Q: How does a binder cover a patch of hydrocarbon and aromatic side chains while also satisfying the charged and polar groups around it? That is the problem posed by this site on a plasmid stabilization protein from Helicobacter, where helices lie beside a strand.

The target sequence is: MVVCYSSEFIEQLANIVSFIAQDNQTRADEFSSTLKQKIETIAQMPYRFRQNPILQDKNIRDLIYKGYVVVFAISQDTITILGIFKHNIWKPESLDNKT

The starting nanobody is: QVQLQESGGGLVQPGSSLRLSCAASGFLFEFFNMHWVRQAPGKGPEWVSIIDDNGRRTNYATSVKGRFSISRDNPSKTLYLQMNSLRPEDSAVYYCARDKDAYGPFGPPSVEDLYRGQGTQVTVSS

Folding the sequences together gives this model.
């Protein structure tokens, strides 16, 4: 299985990393590098991650990291990283537009 | 702001080696394919090499294959080009370059679409 990153995820992550970097560049670098390492392990056992509670799809899973939710989709040969969202700032209507 | 700063160029004799470095900042370096591009005076830009986001795949222009080696260190956000057996025709300004988009296809780029740094001069003179 291979991991693919959506443009939405990259943009969202870049915004988060830029926000952290305003306070501490080292913490920003550690945030993104550690997250990428964790994401790269998804392919080993992708179904061990919880189902996304909003979409209720067996193939849509969550990776939780430092108060953020990384949403990914499982297909036959590919793990697609769909986005990253702050855990306590959730709005269902924004996700309904992406089904 | 995307920033790419090359270093390590200089004046060397034919057959010498040089190692170029590129410090990257202002973007998620570890998510992009990176390239080296060179431009000799009065000539158009020439693609030299590509490395993928995790450093597993590399490829080279035929003119440098076997002599040049691209590498990256994602923790330090640094791209490298090891240049061995340098020839006078390798003389150029060398640019570190980023793909237009994150996690793009691994293949020959349109050089015009790459984001380049300011470059470092390499001069190979007998």
């Amino acid at each position: 299985m291979v991991v693919c990153y959506s443009s939405e995820f990259i943009e969202q992550l870049a915004n988060i990393v830029s926000f952290i970097a305003q306070d501490n560049q080292t913490r920003a670098d550690e945030f993104s590098s550690t997250l990428k390492q964790k994401i790269e392990t998804i392919a080993q056992m992708p179904y061990r991650f919880r189902q996304n509670p909003i979409l209720q799809d067996k193939n849509i899973r969550d990776l939780i990291y430092k108060g953020y939710v990384v949403v990914f989709a499982i297909s036959q040969d590919t793990i697609t990283i769909l986005g990253i969202f702050k855990h306590n700032i959730w709005k269902p209507e924004s996700l309904d537009n992406k089904t | 702001q995307v920033q790419l700063q090359e270093s390590g160029g200089g004046l060397v004799q034919p057959g010498s080696s040089l190692r170029l470095s590129c410090a990257a900042s202002g973007f998620l370096f570890e998510f992009f394919n990176m390239h080296w591009v060179r431009q000799a005076p009065g000539k158009g830009p020439e693609w030299v090499s590509i490395i993928d986001d995790n450093g597993r795949r590399t490829n080279y222009a035929t003119s440098v294959k076997g002599r040049f080696s691209i590498s990256r260190d994602n923790p330090s956000k640094t791209l490298y080009l090891q240049m061995n057996s340098l020839r006078p025709e390798d003389s150029a300004v060398y640019y570190c370059a980023r793909d237009k988009d994150a996690y793009g296809p691994f293949g020959p780029p349109s050089v015009e679409d790459l984001y380049r740094g300011q470059g470092t001069q390499v001069t190979v003179s007998s």

A: The target's helices present nonpolar Phe9, Ile10, Leu13, Ala14 and Val17, along with polar or charged Asp29, Ser32, Ser33, Lys36 and Glu40. Its strand contributes Val2 through Tyr5. Numbering runs sequentially along each chain and follows no antibody scheme. Every structure and outcome here is computed, with binding estimated from how a model scores the interface, and nothing is measured. Each round alters the parent, meaning the best design so far.

Q: What happens with arginine in place of Leu28, in the binder's CDR1?

A: Predicted binding is far weaker. Leucine rests against the target's Leu13, Ala14 and Val17, whereas the arginine variant cannot be placed reliably. A charged group is probably costly on a surface that offers nothing to replace its surrounding water.

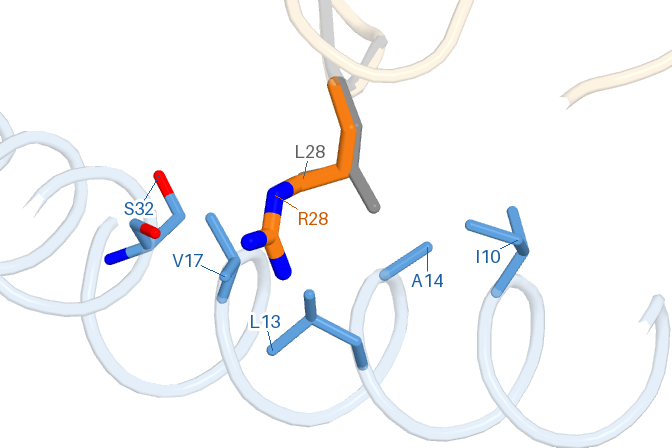
Arginine in place of Leu28 is overlaid on the parent's pose near target Leu13, Ala14 and Val17, with the old side chain gray, the new one orange and target residues blue. These views use one predicted model apiece and draw its polar contacts as dashes; the discussion ignores those that don't recur across predictions.

Q: And tyrosine in place of Glu30 in CDR1, with phenylalanine in place of Tyr103 in CDR3?

A: The pair scores far below the parent. Glu30 hydrogen-bonds to target Ser32 and lies against Lys36, while Tyr103 hydrogen-bonds to the backbone of target Val3 and touches Cys4 and Tyr5. The variant has no dependable pose. Losing those polar bonds may matter, but the two changes cannot be judged separately.

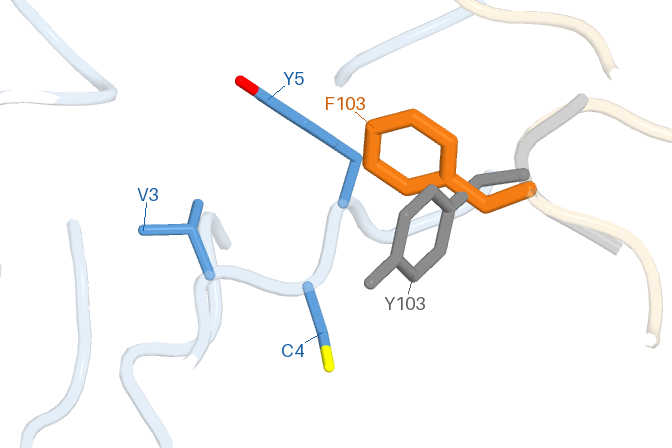
Phenylalanine in place of Tyr103 is overlaid on the parent's pose beside target Val3, Cys4 and Tyr5.

Q: What about valine in place of Leu28?

A: Predicted affinity decreases sharply, and the model finds no convincing arrangement for the complex. Valine is nonpolar too, but it is shorter and branches nearer the backbone, so it may fail to reach target Leu13, Ala14 and Val17 as leucine does.

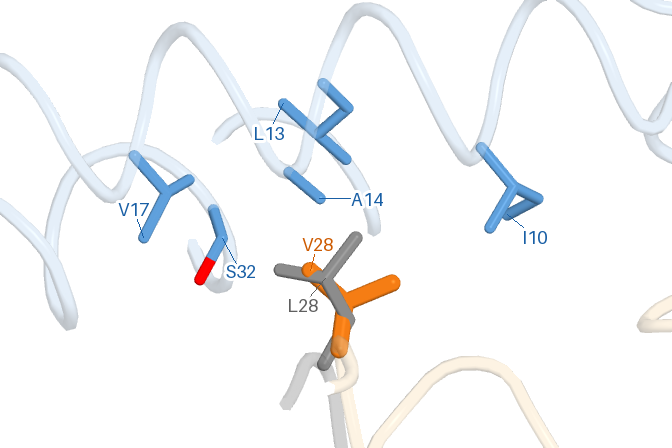
Valine in place of Leu28 is shown with target Ile10, Leu13, Ala14 and Val17.

Q: How does valine in place of Pro109, in CDR3, fare?

A: It is superior by the score and becomes the parent. Neither residue makes lasting contact with the target, and binder Tyr103 even loses its hydrogen bond to target Val3 and its packing against Tyr5. The contacts do not explain the gain, though removing proline's backbone restraint might let the loop settle differently.

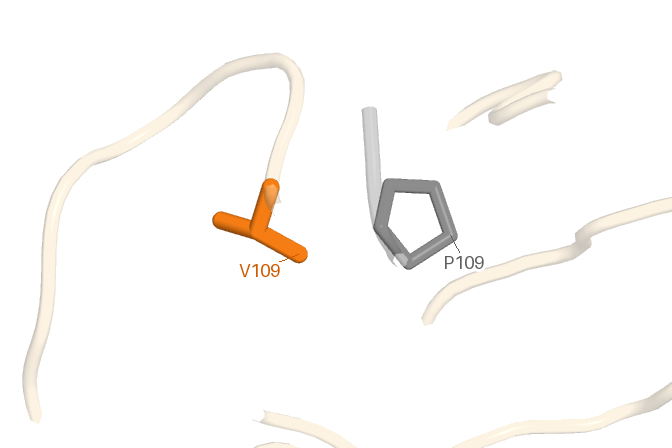
Valine in place of Pro109 is shown with no target residue near enough to draw.

Q: What does asparagine in place of Asp101 do, also in CDR3?

A: Predicted affinity increases, and the change joins Val109 in the parent. It removes a negative charge while keeping nearly the same shape. Neither side chain holds a consistent contact with the target, so any reason is presumably indirect.

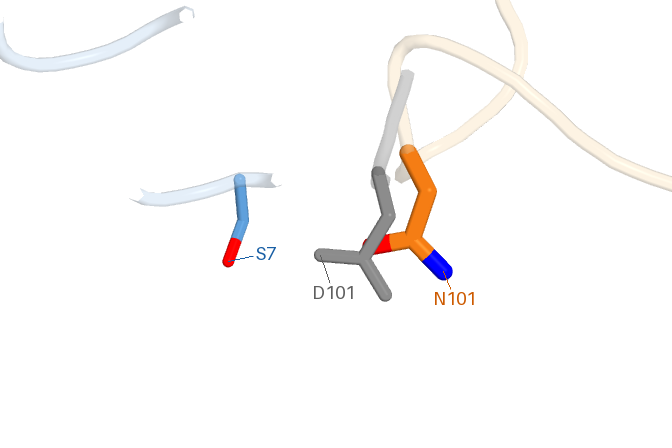
Asparagine in place of Asp101 is shown near target Ser7.

Q: Back in CDR1, what about aspartate in place of Phe31?

A: That is predicted to destabilize the complex greatly. The phenyl ring nestles among target Tyr5, Phe9, Ile10, Leu13 and Lys36, spanning strand and helices. With aspartate, no trustworthy pose emerges. A small carboxylate would likely leave this space underfilled and bring charge into largely nonpolar surroundings.

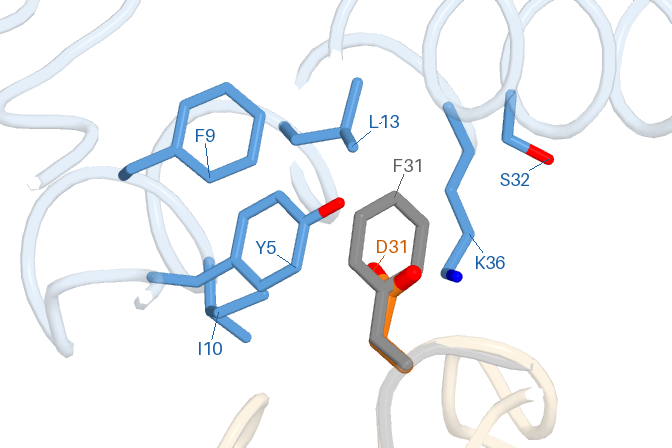
Aspartate in place of Phe31 is overlaid on the parent's pose among target Tyr5, Phe9, Ile10, Leu13 and Lys36.

Q: And isoleucine in place of Phe31?

A: It also scores far below the parent. The ring's well-defined seat gives way to an uncertain placement of the binder. Hydrophobicity alone seems insufficient, perhaps because a branched chain lacks the reach and flat face of phenylalanine.

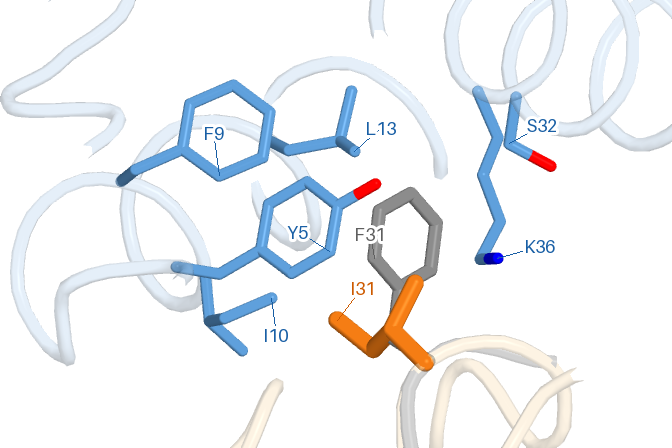
Isoleucine in place of Phe31 is overlaid on the parent's pose near target Tyr5, Phe9, Ile10 and Leu13.

Q: What comes of threonine in place of Leu28?

A: Predicted binding is much weaker. Threonine still meets target Leu13 but misses Ala14 and Val17. It resembles valine in shape and adds a hydroxyl, so the substitutions here together suggest a need for both length and nonpolar character.

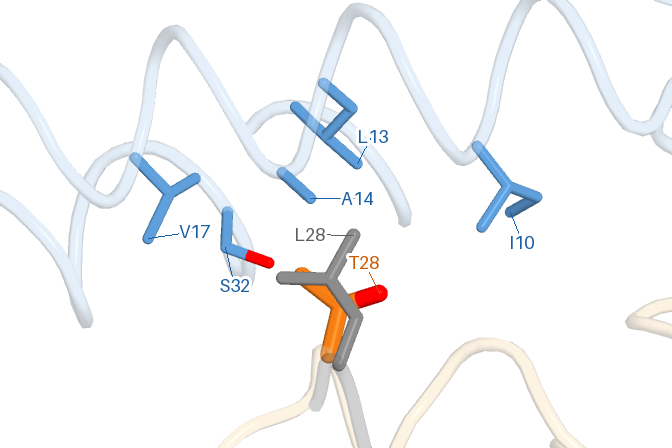
Threonine in place of Leu28 is shown with target Leu13, Ala14 and Val17.

Q: How about aspartate in place of Glu30?

A: The variant is inferior by the score. Aspartate loses glutamate's hydrogen bond to target Ser32 and only grazes Lys36. The salt bridge from the binder's framework Lys77 to target Asp29 disappears too. Since the charge is unchanged, the shorter reach is the likely problem.

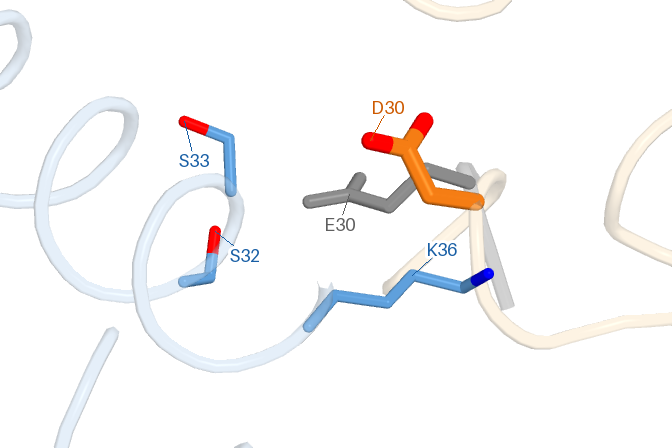
Aspartate in place of Glu30 is shown beside target Ser32, Ser33 and Lys36.

Q: In CDR2, what happens with phenylalanine in place of Asp53?

A: Predicted affinity decreases steeply. Asp53 lies against target Lys36 and forms a salt bridge with it, although it also sits near the like charge of target Glu40. The phenylalanine variant has no reliable pose. Any relief from repulsion is apparently outweighed by the missing ion pair, the added bulk or both.

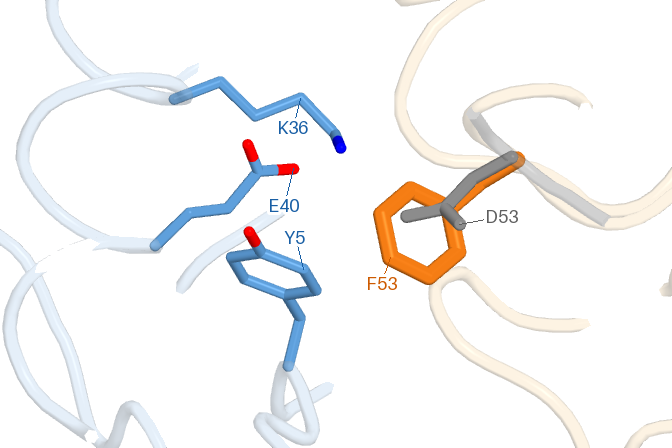
Phenylalanine in place of Asp53 is overlaid on the parent's pose near target Tyr5, Lys36 and Glu40.

Q: What if isoleucine in place of Phe31 comes with aspartate in place of Asn54, in CDR2?

A: Together they score far below the parent, and the model cannot settle on a complex. In the parent, Phe31 fills its nonpolar pocket and Asn54 hydrogen-bonds to target Lys36 and Glu40. Aspartate could attract the former and repel the latter, but isoleucine alone already causes a large loss. This round shows only that aspartate does not rescue it.

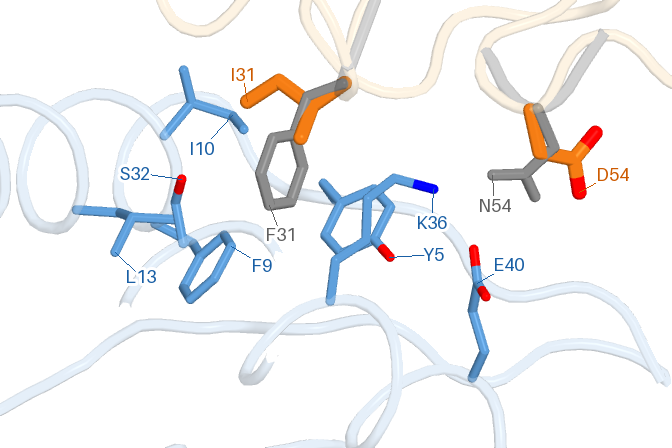
Isoleucine in place of Phe31 and aspartate in place of Asn54 are overlaid on the parent's pose near target Tyr5, Phe9, Lys36 and Glu40.

Q: And arginine in place of Phe31?

A: Predicted binding is again far weaker, with no credible pose to inspect. Arginine is large and has a flat tip, but that tip is charged, which probably suits target Phe9, Ile10 and Leu13 much less well than a phenyl ring does.

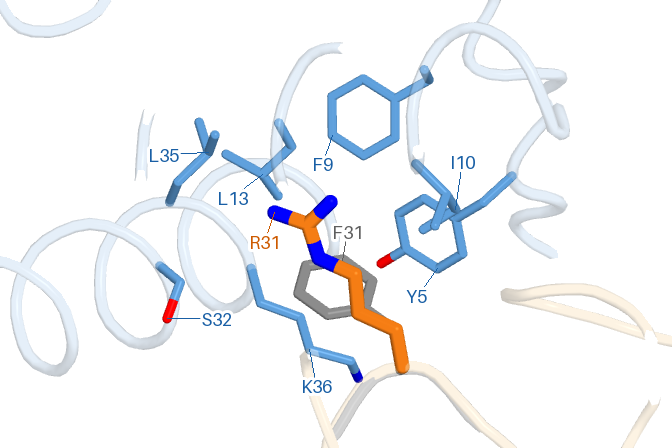
Arginine in place of Phe31 is overlaid on the parent's pose among target Tyr5, Phe9, Ile10, Leu13 and Lys36.

Q: How does the binder fare with threonine in place of Glu30 and isoleucine in place of Tyr103?

A: It scores below the parent. Threonine lacks the hydrogen bond to target Ser32 and just brushes Lys36, against which binder Asp53 also stops packing. Isoleucine touches target Tyr5, where tyrosine touches Cys4. The loss at binder position 30 echoes the aspartate round, but either change could be responsible.

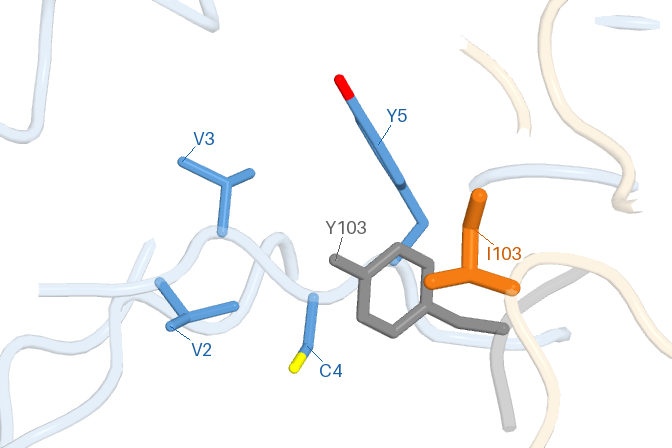
Isoleucine in place of Tyr103 is shown beside target Val2, Val3, Cys4 and Tyr5.

Q: What about tyrosine in place of Asn33, in the binder's CDR1?

A: Predicted affinity decreases. Neither residue engages the target consistently, so the contacts leave this unexplained. The larger ring might disturb the binder's own loops.

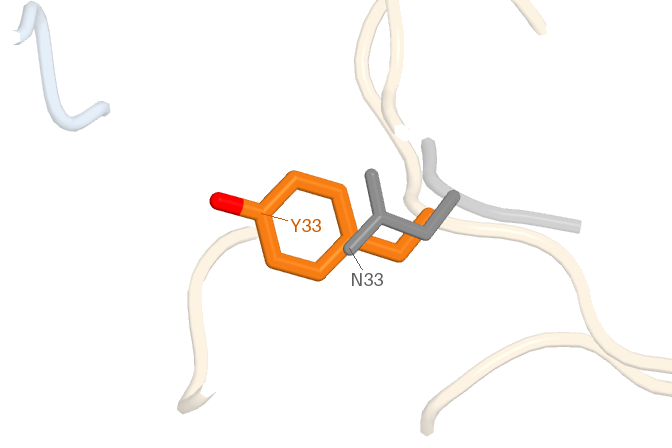
Tyrosine in place of Asn33 is shown with no target residue in drawing range.

Q: And phenylalanine in place of Glu30?

A: The change is predicted to destabilize the complex. The ring lies across target Ser32, Ser33 and Lys36 but cannot make glutamate's hydrogen bond to Ser32. On this polar stretch, broader packing seems a poor exchange for a carboxylate.

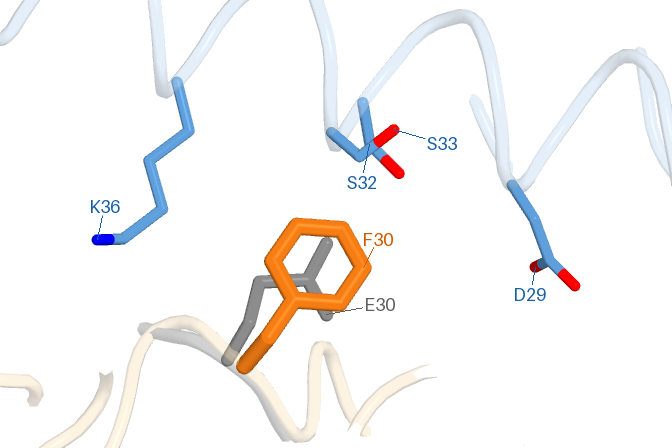
Phenylalanine in place of Glu30 is shown with target Asp29, Ser32, Ser33 and Lys36.

Q: What follows from tyrosine in place of Phe31 together with leucine in place of Asp53?

A: The combination is far inferior by the score. Tyrosine keeps phenylalanine's packing partners and adds a hydrogen bond to the backbone of target Ser32. Leucine touches target Tyr5 and Lys36 but gives up the salt bridge, and binder Ala102 loses contact with target Ile10. The missing charge is a plausible cause, although a cost from tyrosine cannot be excluded.

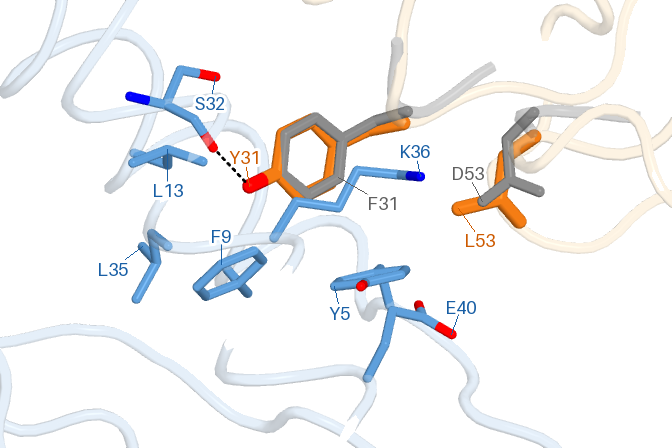
Tyrosine in place of Phe31 and leucine in place of Asp53 are shown with target Tyr5, Ser32, Lys36 and Glu40.

Q: In CDR3, what about arginine in place of Lys100 with proline in place of Val109?

A: Predicted binding is much weaker. Neither position has a persistent target contact before or after, though binder Asp53 stops packing against target Lys36. Restoring proline undoes an earlier gain and may contribute, but arginine's share is unknown.

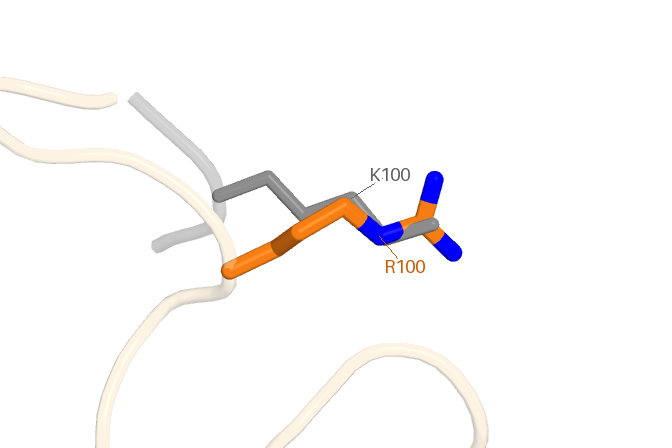
Arginine in place of Lys100 is shown with no target residue close enough to appear.

Q: And glycine in place of Tyr103 with leucine in place of Phe106, in the same loop?

A: This pair scores above the parent and is carried forward. Tyrosine's packing against target Cys4 goes, and glycine only skims Val3 and Tyr5. However, binder Ala102 now packs against target Tyr5, and binder Gly104 gains a backbone-to-backbone hydrogen bond with target Val3. Neither residue at binder position 106 keeps hold of the target. Glycine may let the loop lie closer to the strand, but neither change is tested alone.

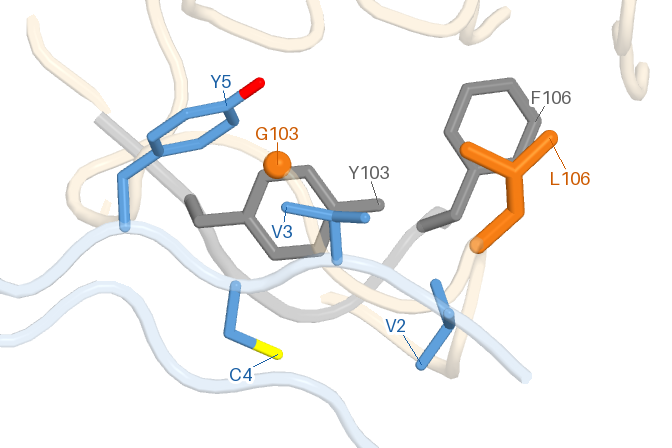
Glycine in place of Tyr103 and leucine in place of Phe106 are shown with target Val2, Val3, Cys4 and Tyr5.

Q: Which design is best overall?

A: That last one, whose predicted binding is far stronger than the starting nanobody's and whose interface is modelled with confidence. It carries Asn101, Gly103, Leu106 and Val109, all in CDR3.

Its sequence is: QVQLQESGGGLVQPGSSLRLSCAASGFLFEFFNMHWVRQAPGKGPEWVSIIDDNGRRTNYATSVKGRFSISRDNPSKTLYLQMNSLRPEDSAVYYCARDKNAGGPLGPVSVEDLYRGQGTQVTVSS

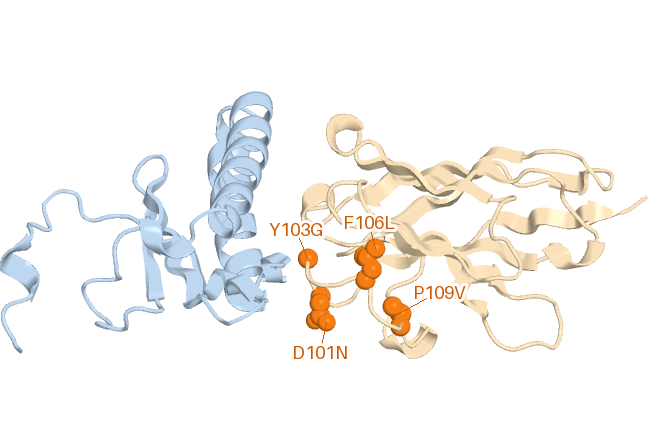
The whole final complex is shown with the target pale blue, the binder pale orange and the side chains that differ from the start as orange spheres.

Q: So what does this target want from a binder?

A: The predictions favor a closely fitted nonpolar center in CDR1. In the final design, binder Leu28 covers target Ile10, Leu13 and Ala14, and binder Phe31 sits among target Tyr5, Phe9, Ile10, Leu13 and Lys36, with binder Phe32 also touching Ile10. Leucine's reach and phenylalanine's ring are preferred to the shorter or charged replacements tried.

Around that center, they favor polar partners: a long carboxylate at binder Glu30 for target Ser32, a negative charge at binder Asp53 for target Lys36, and an amide at binder Asn54 that hydrogen-bonds to target Lys36 and Glu40, though its worth is not tested alone. Along the strand, the best design uses its backbone, pairing binder Ala102 with target Tyr5 and binder Gly104 with target Val3. In that loop, the predictions prefer Asn101, Val109 and the combination of Gly103 with Leu106, despite their scant direct contact.

They argue against charge in the nonpolar center, shortening binder Glu30, trading Glu30 or Asp53 for hydrophobic bulk, and placing tyrosine at binder position 33 or proline at 109.